Designing an antibody against a YgiT-type zinc finger

A proline sits in an exposed loop of this target, within a Cys-Pro-Thr-Cys motif of the kind that often holds zinc. The target is a YgiT-type zinc finger protein from an Anaerolineales bacterium, possibly just one domain of it, and the binder is an antibody Fv. All structures and binding effects described here come from computation, with nothing measured.

Target: MKDERDICPTCGSEMTDKIIDYSDWNDGHLLVVRDVPVRECQAGGHRFFSARVARALERLFELDRQRKLEPIETMEVPVVKLELVA

Starting design: VH: QVQLVQSGAEVKKPGASVKVSCKASGYTITDYNSHWVRQAPGQGLEWMGTIGMKYDITNYAQKFQGRVSMTRDTSTSTVYMELSSLRYEDTAVYYCARFDVKPSESGPFGFSFDRSYWGQGTLVTVSS VL: QSVLTQPASVSGSPGQSITISCTGTSSDDGYYYYVSWYQQHPGKAPKLMIYEDSKRPSGVSSRFSGSKSGNTASLTISGLQAEDEADYYCFSLDDNFRLVFGGGTKLTVL

Predicted starting complex, target first:
């Protein structure tokens, strides 16, 4: 197999495969999706989901909004208020 | 004011090589990727490969692996495509292009191509 | 290797609407990233008409619209004019960031 590397659409640097936890706010709560494959460019840190992964994430967030998603675990997340010292 | 100006038409024999140049002006070429797309007479557009101009990293279409080489010279703002072992079916117009990337406004895909600039095309004819 | 399949030709009369389809086929279920559409008149470089499935670049007529559902993207041209007679290509990426053009559709305005 040739050693050709995929290149970043934004900056032209080499892409690498990584597995990340993807989290975002969804309908007033935090949803964490584990083991998400991502392509990351080495120079700029730009991250790209494949179309397949992106559609899967969209579906998971939609199922969560419909309360049809069964989580594999839950996390205790501290919530604090910013207090500015004048 | 972005311009991509390509070298002139070429006539080559089977088995030869051709090197097409594409001189860029109106922008800093290391800020963008450059692409090569060809079109045989009466046929569709065919992507040949992409070169990342800043880091000189290439990604070639599988069909052209082993026969295509894309290089650049940042001092002259020029990108090159060389195709070797030419065959009759390589007769085509060869375009250099810049496809600009924009952060996506829809979904998690991250980017889209919202603008393109094309060279005028270079006819390469392969005949005996 | 991924393939975007378009009809070879479509035709319509001035003032009518036509739709050109672009269906993805690949080992990965034919789902391409965003789809763009290019118009090409004879002897000219392609011109971008639609990007991100449905968005128009500045200067492109609102007679051109795009949509995508499942594995099929569509370019619709309403109020056909003689100048719309051209070749049309869909364009996307595969999961390896390789660029993919459809086979092209020749539009004839009768």
């Amino acid at each position: 197999m040739k050693d050709e590397r995929d290149i970043c659409p934004t900056c032209g640097s080499e892409m690498t495969d990584k597995i990340i936890d993807y989290s975002d706010w969804n309908d007033g709560h935090l949803l964490v999706v584990r083991d998400v494959p991502v392509r990351e460019c080495q120079a700029g840190g730009h991250r790209f989901f494949s179309a397949r992964v992106a559609r899967a994430l969209e579906r998971l967030f939609e199922l969560d909004r419909q309360r049809k998603l069964e989580p594999i675990e839950t996390m205790e997340v501290p919530v604090v208020k910013l207090e500015l010292v004048a | 004011q972005v311009q991509l100006v390509q070298s002139g038409a070429e006539v080559k024999k089977p088995g030869a090589s051709v090197k097409v140049s594409c001189k860029a002006s109106g922008y800093t070429i290391t800020d963008y990727n450059s692409h090569w797309v060809r079109q045989a007479p009466g046929q569709g557009l065919e992507w040949m490969g992409t070169i990342g101009m800043k880091y000189d990293i290439t990604n070639y279409a599988q069909k052209f692996q082993g026969r295509v080489s894309m290089t650049r010279d940042t001092s002259t703002s020029t990108v090159y495509m060389e195709l070797s072992s030419l065959r009759y079916e390589d007769t085509a117009v060869y375009y250099c292009a810049r496809f600009d990337v924009k952060p996506s406004e829809s979904g998690p895909f991250g980017f889209s191509f919202d603008r393109s600039y094309w060279g005028q095309g270079t006819l390469v004819t392969v005949s005996s | 290797q991924s393939v975007l399949t378009q009809p070879a030709s479509v035709s319509g009369s001035p003032g009518q609407s036509i739709t050109i389809s672009c269906t993805g086929t690949s080992s990965d279920d034919g789902y391409y990233y965003y789809v763009s559409w290019y118009q090409q008149h004879p002897g000219k470089a392609p011109k971008l008409m639609i990007y991100e499935d449905s968005k128009r670049p500045s200067g492109v007529s609102s007679r051109f619209s795009g949509s995508k559902s499942g594995n099929t993207a569509s370019l619709t041209i309403s109020g056909l004019q003689a100048e719309d007679e051209a070749d049309y290509y869909c364009f996307s990426l595969d999961d390896n960031f390789r660029l993919v053009f459809g086979g092209g559709t020749k539009l004839t305005v009768l």

Numbering runs sequentially along each chain. Binder residues carry VH or VL, and all others belong to the target. At the start, VH grips the loop around Pro9, while VL meets Arg39 and the helix beginning at Ala51. Each design is made from the current lead, initially this starting design, and compared with it.

What happens when the starting design takes VH N33A/Y55K/P108F and VL D95N?

Result: The changes are predicted to weaken binding greatly. VH Asn33 had hydrogen-bonded to the backbone of Cys8 and Gly12, which alanine's side chain cannot do. VH Tyr55 had rested on Ser13 and Ala43, and VL Asp95 had bonded to Arg39 and Ala51. The model cannot place this design reliably, so its contacts are unknown.

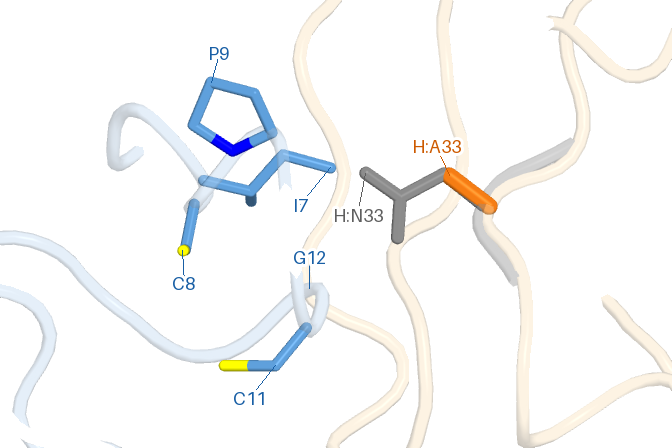
VH N33A laid onto the earlier pose near Cys8, Pro9 and Gly12, with the old side chain gray, the new one orange and the target blue. The close-ups each come from a single predicted structure, whose polar contacts are dashed; some don't hold up in repeat predictions, and the text doesn't count them.

How does VH Y55T/I57L/G107S/G110L fare?

Result: This design is more likely to bind, by the model, and becomes the current lead. VH Thr55 keeps the tyrosine's contact with Ser13 and adds a hydrogen bond to the Gly12 backbone, suggesting that a short polar side chain suits this turn. VH Leu57 still packs against Ile7 and Glu14, VH Ser107 grazes Glu58, and VH Leu110 finds no stable partner. The credit belongs to the set.

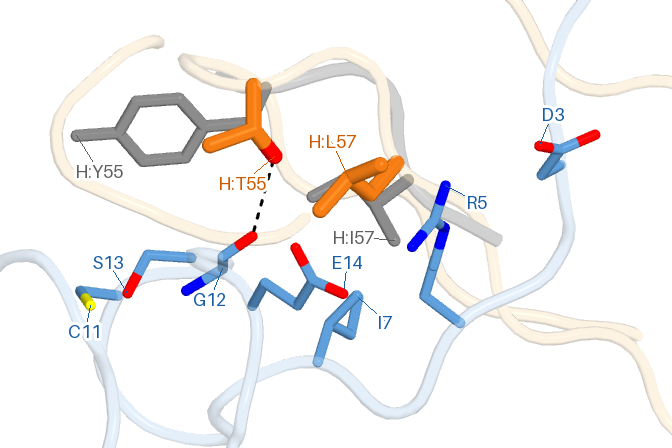
VH I57L and Y55T beside Ile7, Gly12, Ser13 and Glu14.

What follows from VH N33A/V101A/P108F with VL Y32F?

Result: Binding is predicted to weaken. VH Asn33's bonds to Cys8, Pro9 and Gly12 give way to a backbone bond with Thr10, and VH Ala101 loses the valine's packing on Pro9. VL Phe32 drops the tyrosine's helix contacts, including its bond to Glu58. VH Phe108 gains packing on Tyr22, apparently too little to compensate.

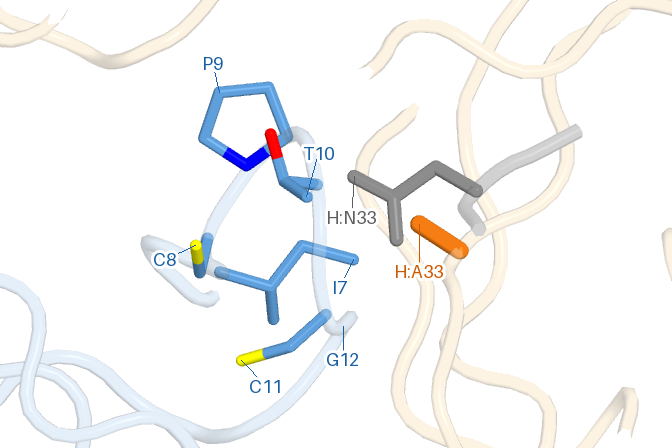
VH N33A beside Cys8, Pro9, Thr10 and Gly12.

What about VH L57Q/T58D/P108I with VL D95G?

Result: The model rates this design less likely to bind. Polar VH Gln57 only skims the loop where leucine had packed on Ile7 and Glu14, and VL Gly95 gives up Ser50 and Ala51. VH Asp58 still bonds to Arg5 through its backbone. The binder shifts, and VH Thr55 loses its bond to Gly12. Leaving the greasy Ile7 less covered may be part of the cost.

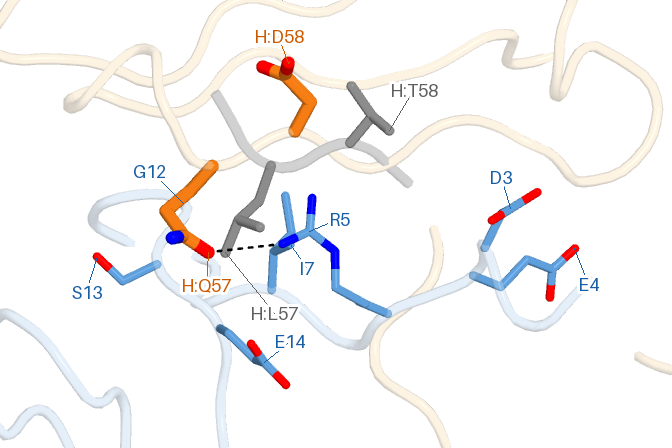
VH L57Q and T58D near Arg5, Ile7 and Glu14.

Where do VH P108T/F109A and VL G30A/D95E take the current lead?

Result: They are predicted to weaken binding. VH Phe109 had covered a broad patch formed by Tyr22, Phe49, Ala54, Leu57 and Glu58. Alanine holds none of it and VH Thr108 only brushes it, so lost hydrophobic packing is a likely cause. VL Ala30 also loses a backbone bond to Arg55, while VL Glu95 trades Ser50 and Ala51 for a bond to Arg39.

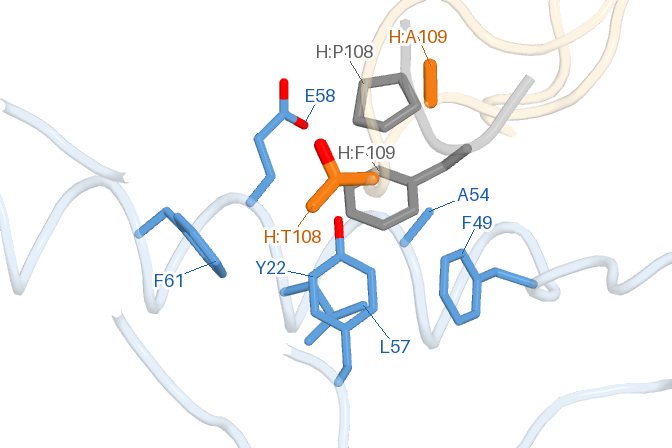
VH F109A and P108T facing Tyr22, Phe49, Ala54, Leu57 and Glu58.

What does VH D56T/F111E do?

Result: The pair makes binding less likely, by the model. VH Thr56 cannot form the aspartate's salt bridge with Lys2. VH Glu111 keeps contact with Phe48 but loses Arg47, and a charged group is probably a poorer neighbour for Phe48 than another aromatic ring. Either change could be responsible.

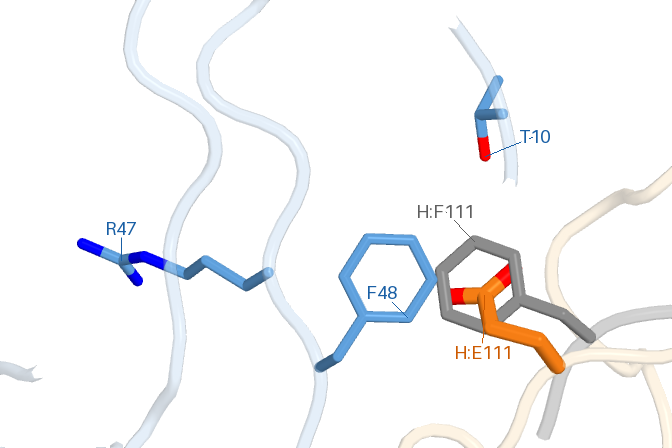
VH F111E near Thr10, Arg47 and Phe48.

How does the model respond to VH N33Y/F109I?

Result: It predicts much weaker binding and finds no dependable arrangement for the complex. Tyrosine may be too bulky for the spot where VH Asn33 bonds to the loop backbone, and isoleucine lacks the broad ring that VH Phe109 lays across its patch. With no reliable new contacts to inspect, both explanations are tentative.

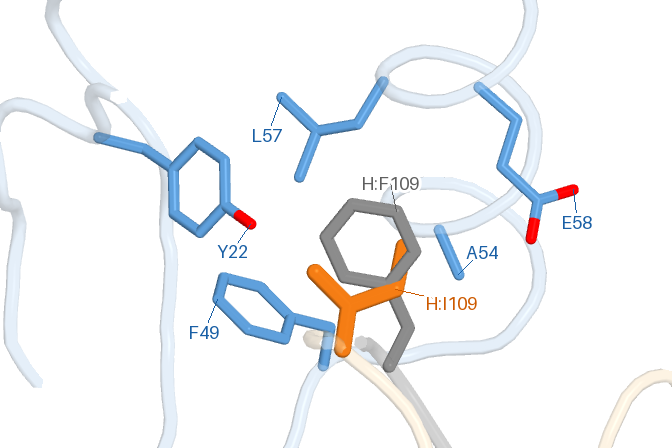
VH F109I with Tyr22, Phe49, Ala54, Leu57 and Glu58.

What comes of VH T50E with VL Y32H?

Result: Predicted binding is about the same, and the current lead stays. VH Glu50 packs on Ile7 as threonine did. VL His32 replaces the tyrosine's helix packing and Glu58 bond with a backbone bond to Arg55. The tyrosine's contacts therefore look replaceable, at least in this pairing.

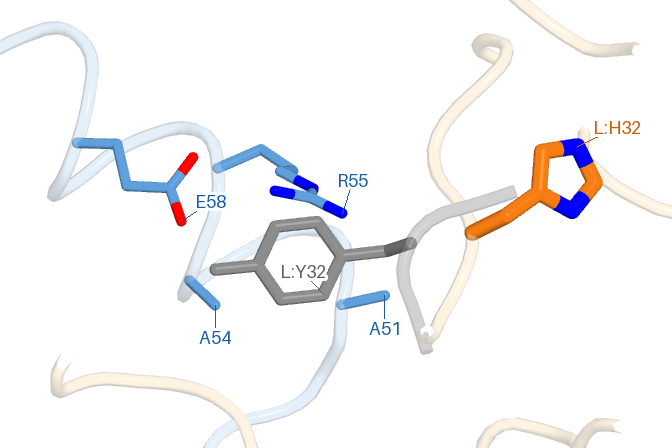
VL Y32H beside Ala51, Ala54, Arg55 and Glu58.

And VH N33R/L57I/F111W with VL G30R?

Result: This combination is predicted to weaken binding. VH Arg33 lies along the loop but, of the asparagine's bonds, keeps only the one to Pro9. VL Arg30 brings its positive charge close to Arg59, where repulsion is likely. VH Ile57 preserves the leucine's contacts, and VH Trp111 spreads over Thr10, His46 and Phe48. Bigger side chains can touch more of the target without improving the prediction.

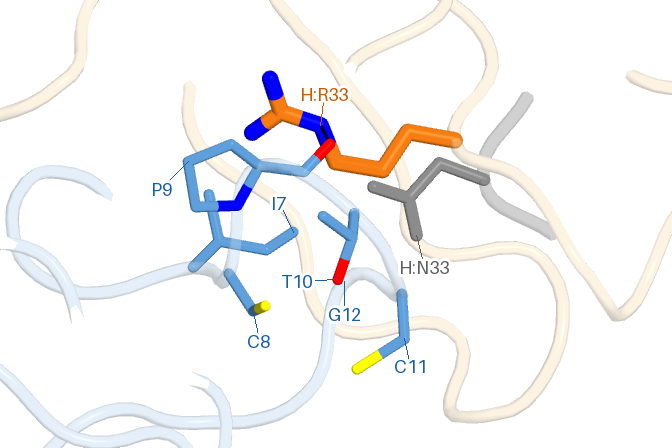
VH N33R along Ile7, Cys8, Pro9 and Gly12.

What is the effect of VH T58A/S112T?

Result: These changes are predicted to strengthen binding, and both are carried into a new current lead. VH Ala58 loses the threonine's backbone bond to Arg5 and only grazes Arg5 and Ile7, while neighbouring VH Asn59 begins to pack on Ile7. VH position 112 has no lasting target contact before or after. A closer fit around Ile7 may help, but the contacts do not fully explain the gain.

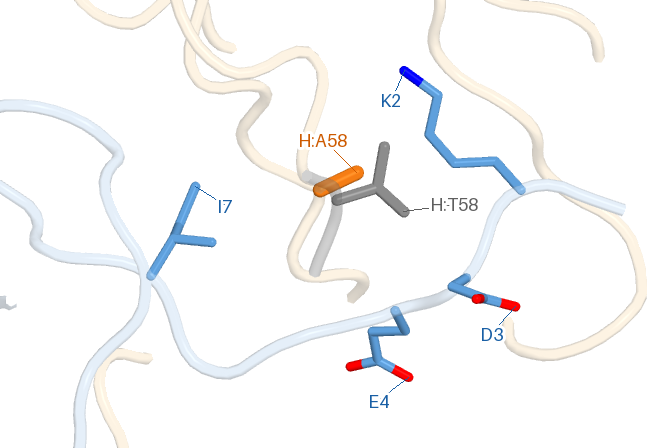
VH T58A near Lys2, Glu4 and Ile7.

How do VH T55Y/P108F and VL D29Y/R98H turn out?

Result: By the model, the design is less likely to bind. Restoring VH Tyr55 brings back contact with Ala43 but forfeits the Gly12 bond, consistent with a preference for threonine. VL His98 loses the arginine's salt bridge with Glu4, VL Tyr29 lets go of Arg55, and VH Phe108 finds no partner. The cost cannot be assigned to any one change.

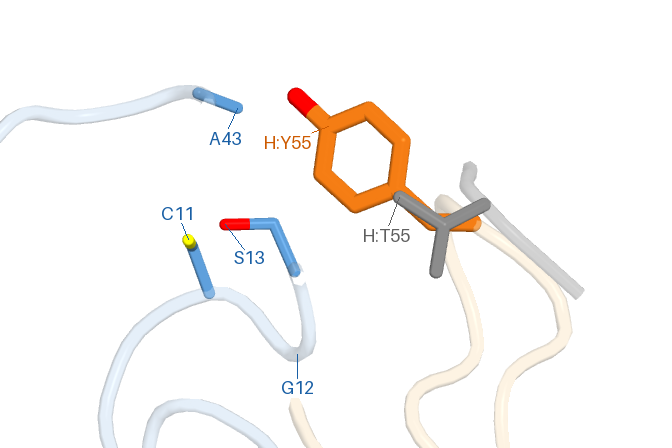
VH T55Y beside Gly12, Ser13 and Ala43.

What do VH I51L/P108A/F109V and VL F97Y bring?

Result: A large weakening of binding is predicted. VH Val109 keeps most of the phenylalanine's partners, losing Glu58, but offers them less surface. VL Tyr97 retains Met15, Arg39 and Phe48 and adds Asp6 and Pro9, though its hydroxyl may sit poorly in this largely nonpolar spot. VH positions 51 and 108 remain marginal, and VL loses some hold on the helix. These modest differences hardly account for the size of the drop.

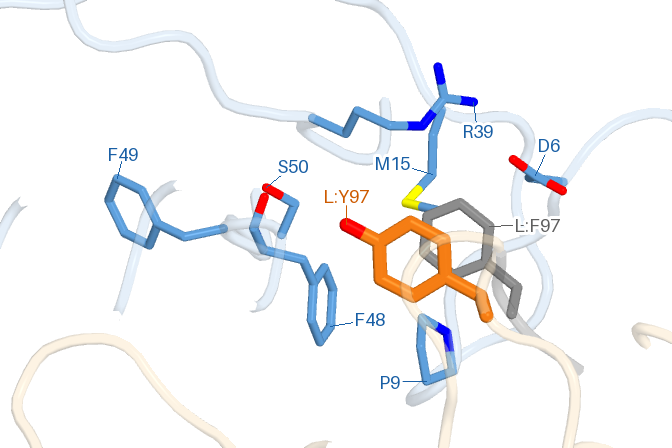
VL F97Y among Asp6, Pro9, Met15, Arg39 and Phe48.

What happens with VH N33G/T55K/S106N and VL F97M?

Result: The design is far less likely to bind, by the model. VH Gly33 bonds to Thr10 and Cys11 through its backbone in place of the asparagine's network, and VH Lys55 loses Gly12 and Ser13. VL Met97 keeps Met15 and Phe48 but swaps Arg39 for Pro9, while VH Asn106 stays clear of the target. The binder moves, plausibly because both short polar anchors on the loop are gone.

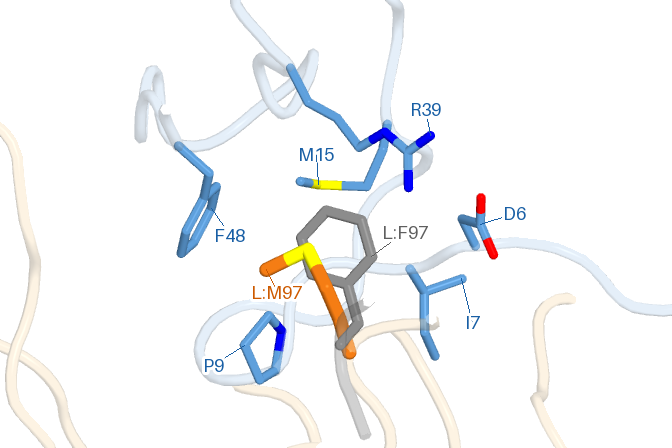
VL F97M near Pro9, Met15, Arg39 and Phe48.

How does VH D56N with VL G30R compare?

Result: Weaker binding is predicted. VH Asp56 has no steady contact in this lead, and neither does its replacement. VL Arg30 loses the glycine's backbone bond to Arg55, and VL Asp29 releases Arg55 too, although VH Ser107 gains a bond to Glu58. Both changes make the binder more positive, which may suit the arginine-bearing helix poorly.

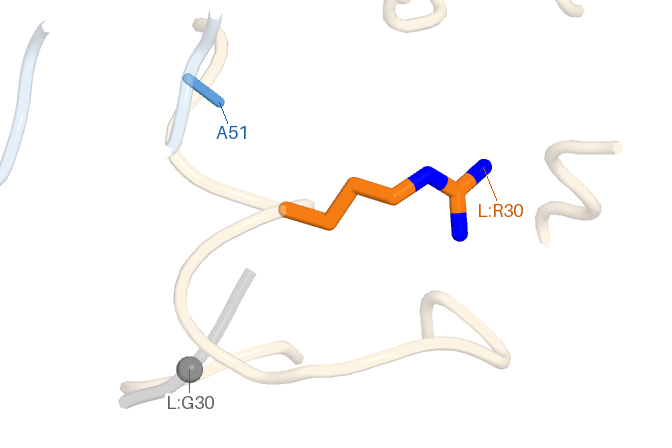
VL G30R near Ala51, with the old binder laid onto the new pose.

What does the model make of VL D29G/Y32M/L93M/D95Q?

Result: It predicts little change in binding, so the current lead is kept. VL positions 29 and 30 lose Arg55, and VL Met32 only brushes Ala51. In exchange, VL Met93 reaches Pro9, VL Gln95 engages Arg39 and Ser50, and VH Phe109 extends to Phe61. The gains seem to balance the losses, so the Arg55 bonds do not appear essential.

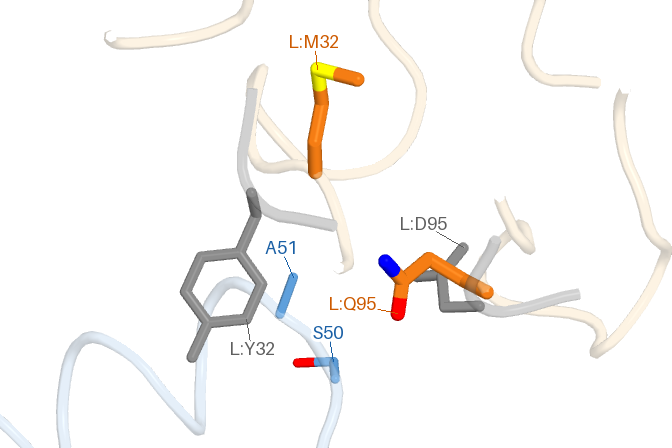
VL Y32M and D95Q near Ser50 and Ala51, with the old binder laid onto the new pose.

What results from VH F109Y with VL D29Y?

Result: The two changes are predicted to weaken binding. VH Tyr109 keeps Phe49 but leaves the rest of the phenylalanine's patch for Ile20, Val38, Arg47 and Phe48, perhaps because its hydroxyl fits the original position poorly. VL Tyr29 again loses Arg55, as does VL Gly30, so both chains loosen their hold on the helix.

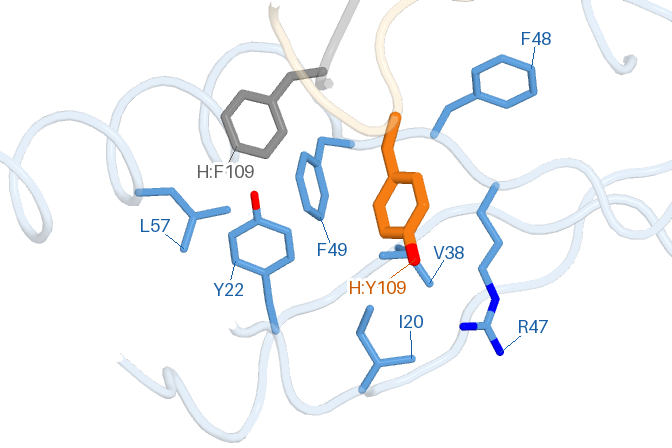
VH F109Y among Tyr22, Val38, Arg47, Phe48 and Phe49.

The best design overall carries VH Y55T/I57L/T58A/G107S/G110L/S112T with VL unchanged. It is far more likely to bind than the starting design, by the model, and its predicted interface is moderately confident.

Final design: VH: QVQLVQSGAEVKKPGASVKVSCKASGYTITDYNSHWVRQAPGQGLEWMGTIGMKTDLANYAQKFQGRVSMTRDTSTSTVYMELSSLRYEDTAVYYCARFDVKPSESSPFLFTFDRSYWGQGTLVTVSS VL: QSVLTQPASVSGSPGQSITISCTGTSSDDGYYYYVSWYQQHPGKAPKLMIYEDSKRPSGVSSRFSGSKSGNTASLTISGLQAEDEADYYCFSLDDNFRLVFGGGTKLTVL

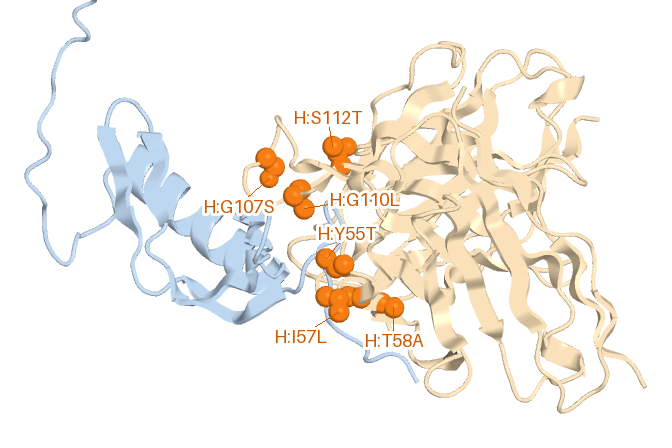
The whole final complex, with the target pale blue, the binder pale orange and side chains that differ from the start as orange spheres.

What does this target want from a binder? Because changes always came in groups, the answer rests on recurring patterns. Along the loop from Cys8 to Gly12, the predictions favor short polar side chains that bond to exposed backbone, namely VH Asn33 and VH Thr55. Beside them they favor nonpolar cover, with VH Leu57 on Ile7, VH Val101 on Pro9 and a small alanine at VH position 58.

They also favor phenylalanine on the hydrophobic surfaces: VH Phe109 across Tyr22, Phe49, Ala54 and Leu57, VH Phe111 on Phe48, and VL Phe97 against Met15, Arg39 and Phe48. VL Arg98 supplies a positive charge for Glu4. VL positions 32 and 95 and VH position 50 appear more forgiving.

The predictions argue against replacing VH Asn33 or those phenylalanines, even with another aromatic residue, and against long or bulky side chains at VH position 55. Every design that replaced VH Pro108 also fared worse, despite its slight contact. Near Arg55 and Arg59, they favor keeping the VL loop compact and free of added positive charge.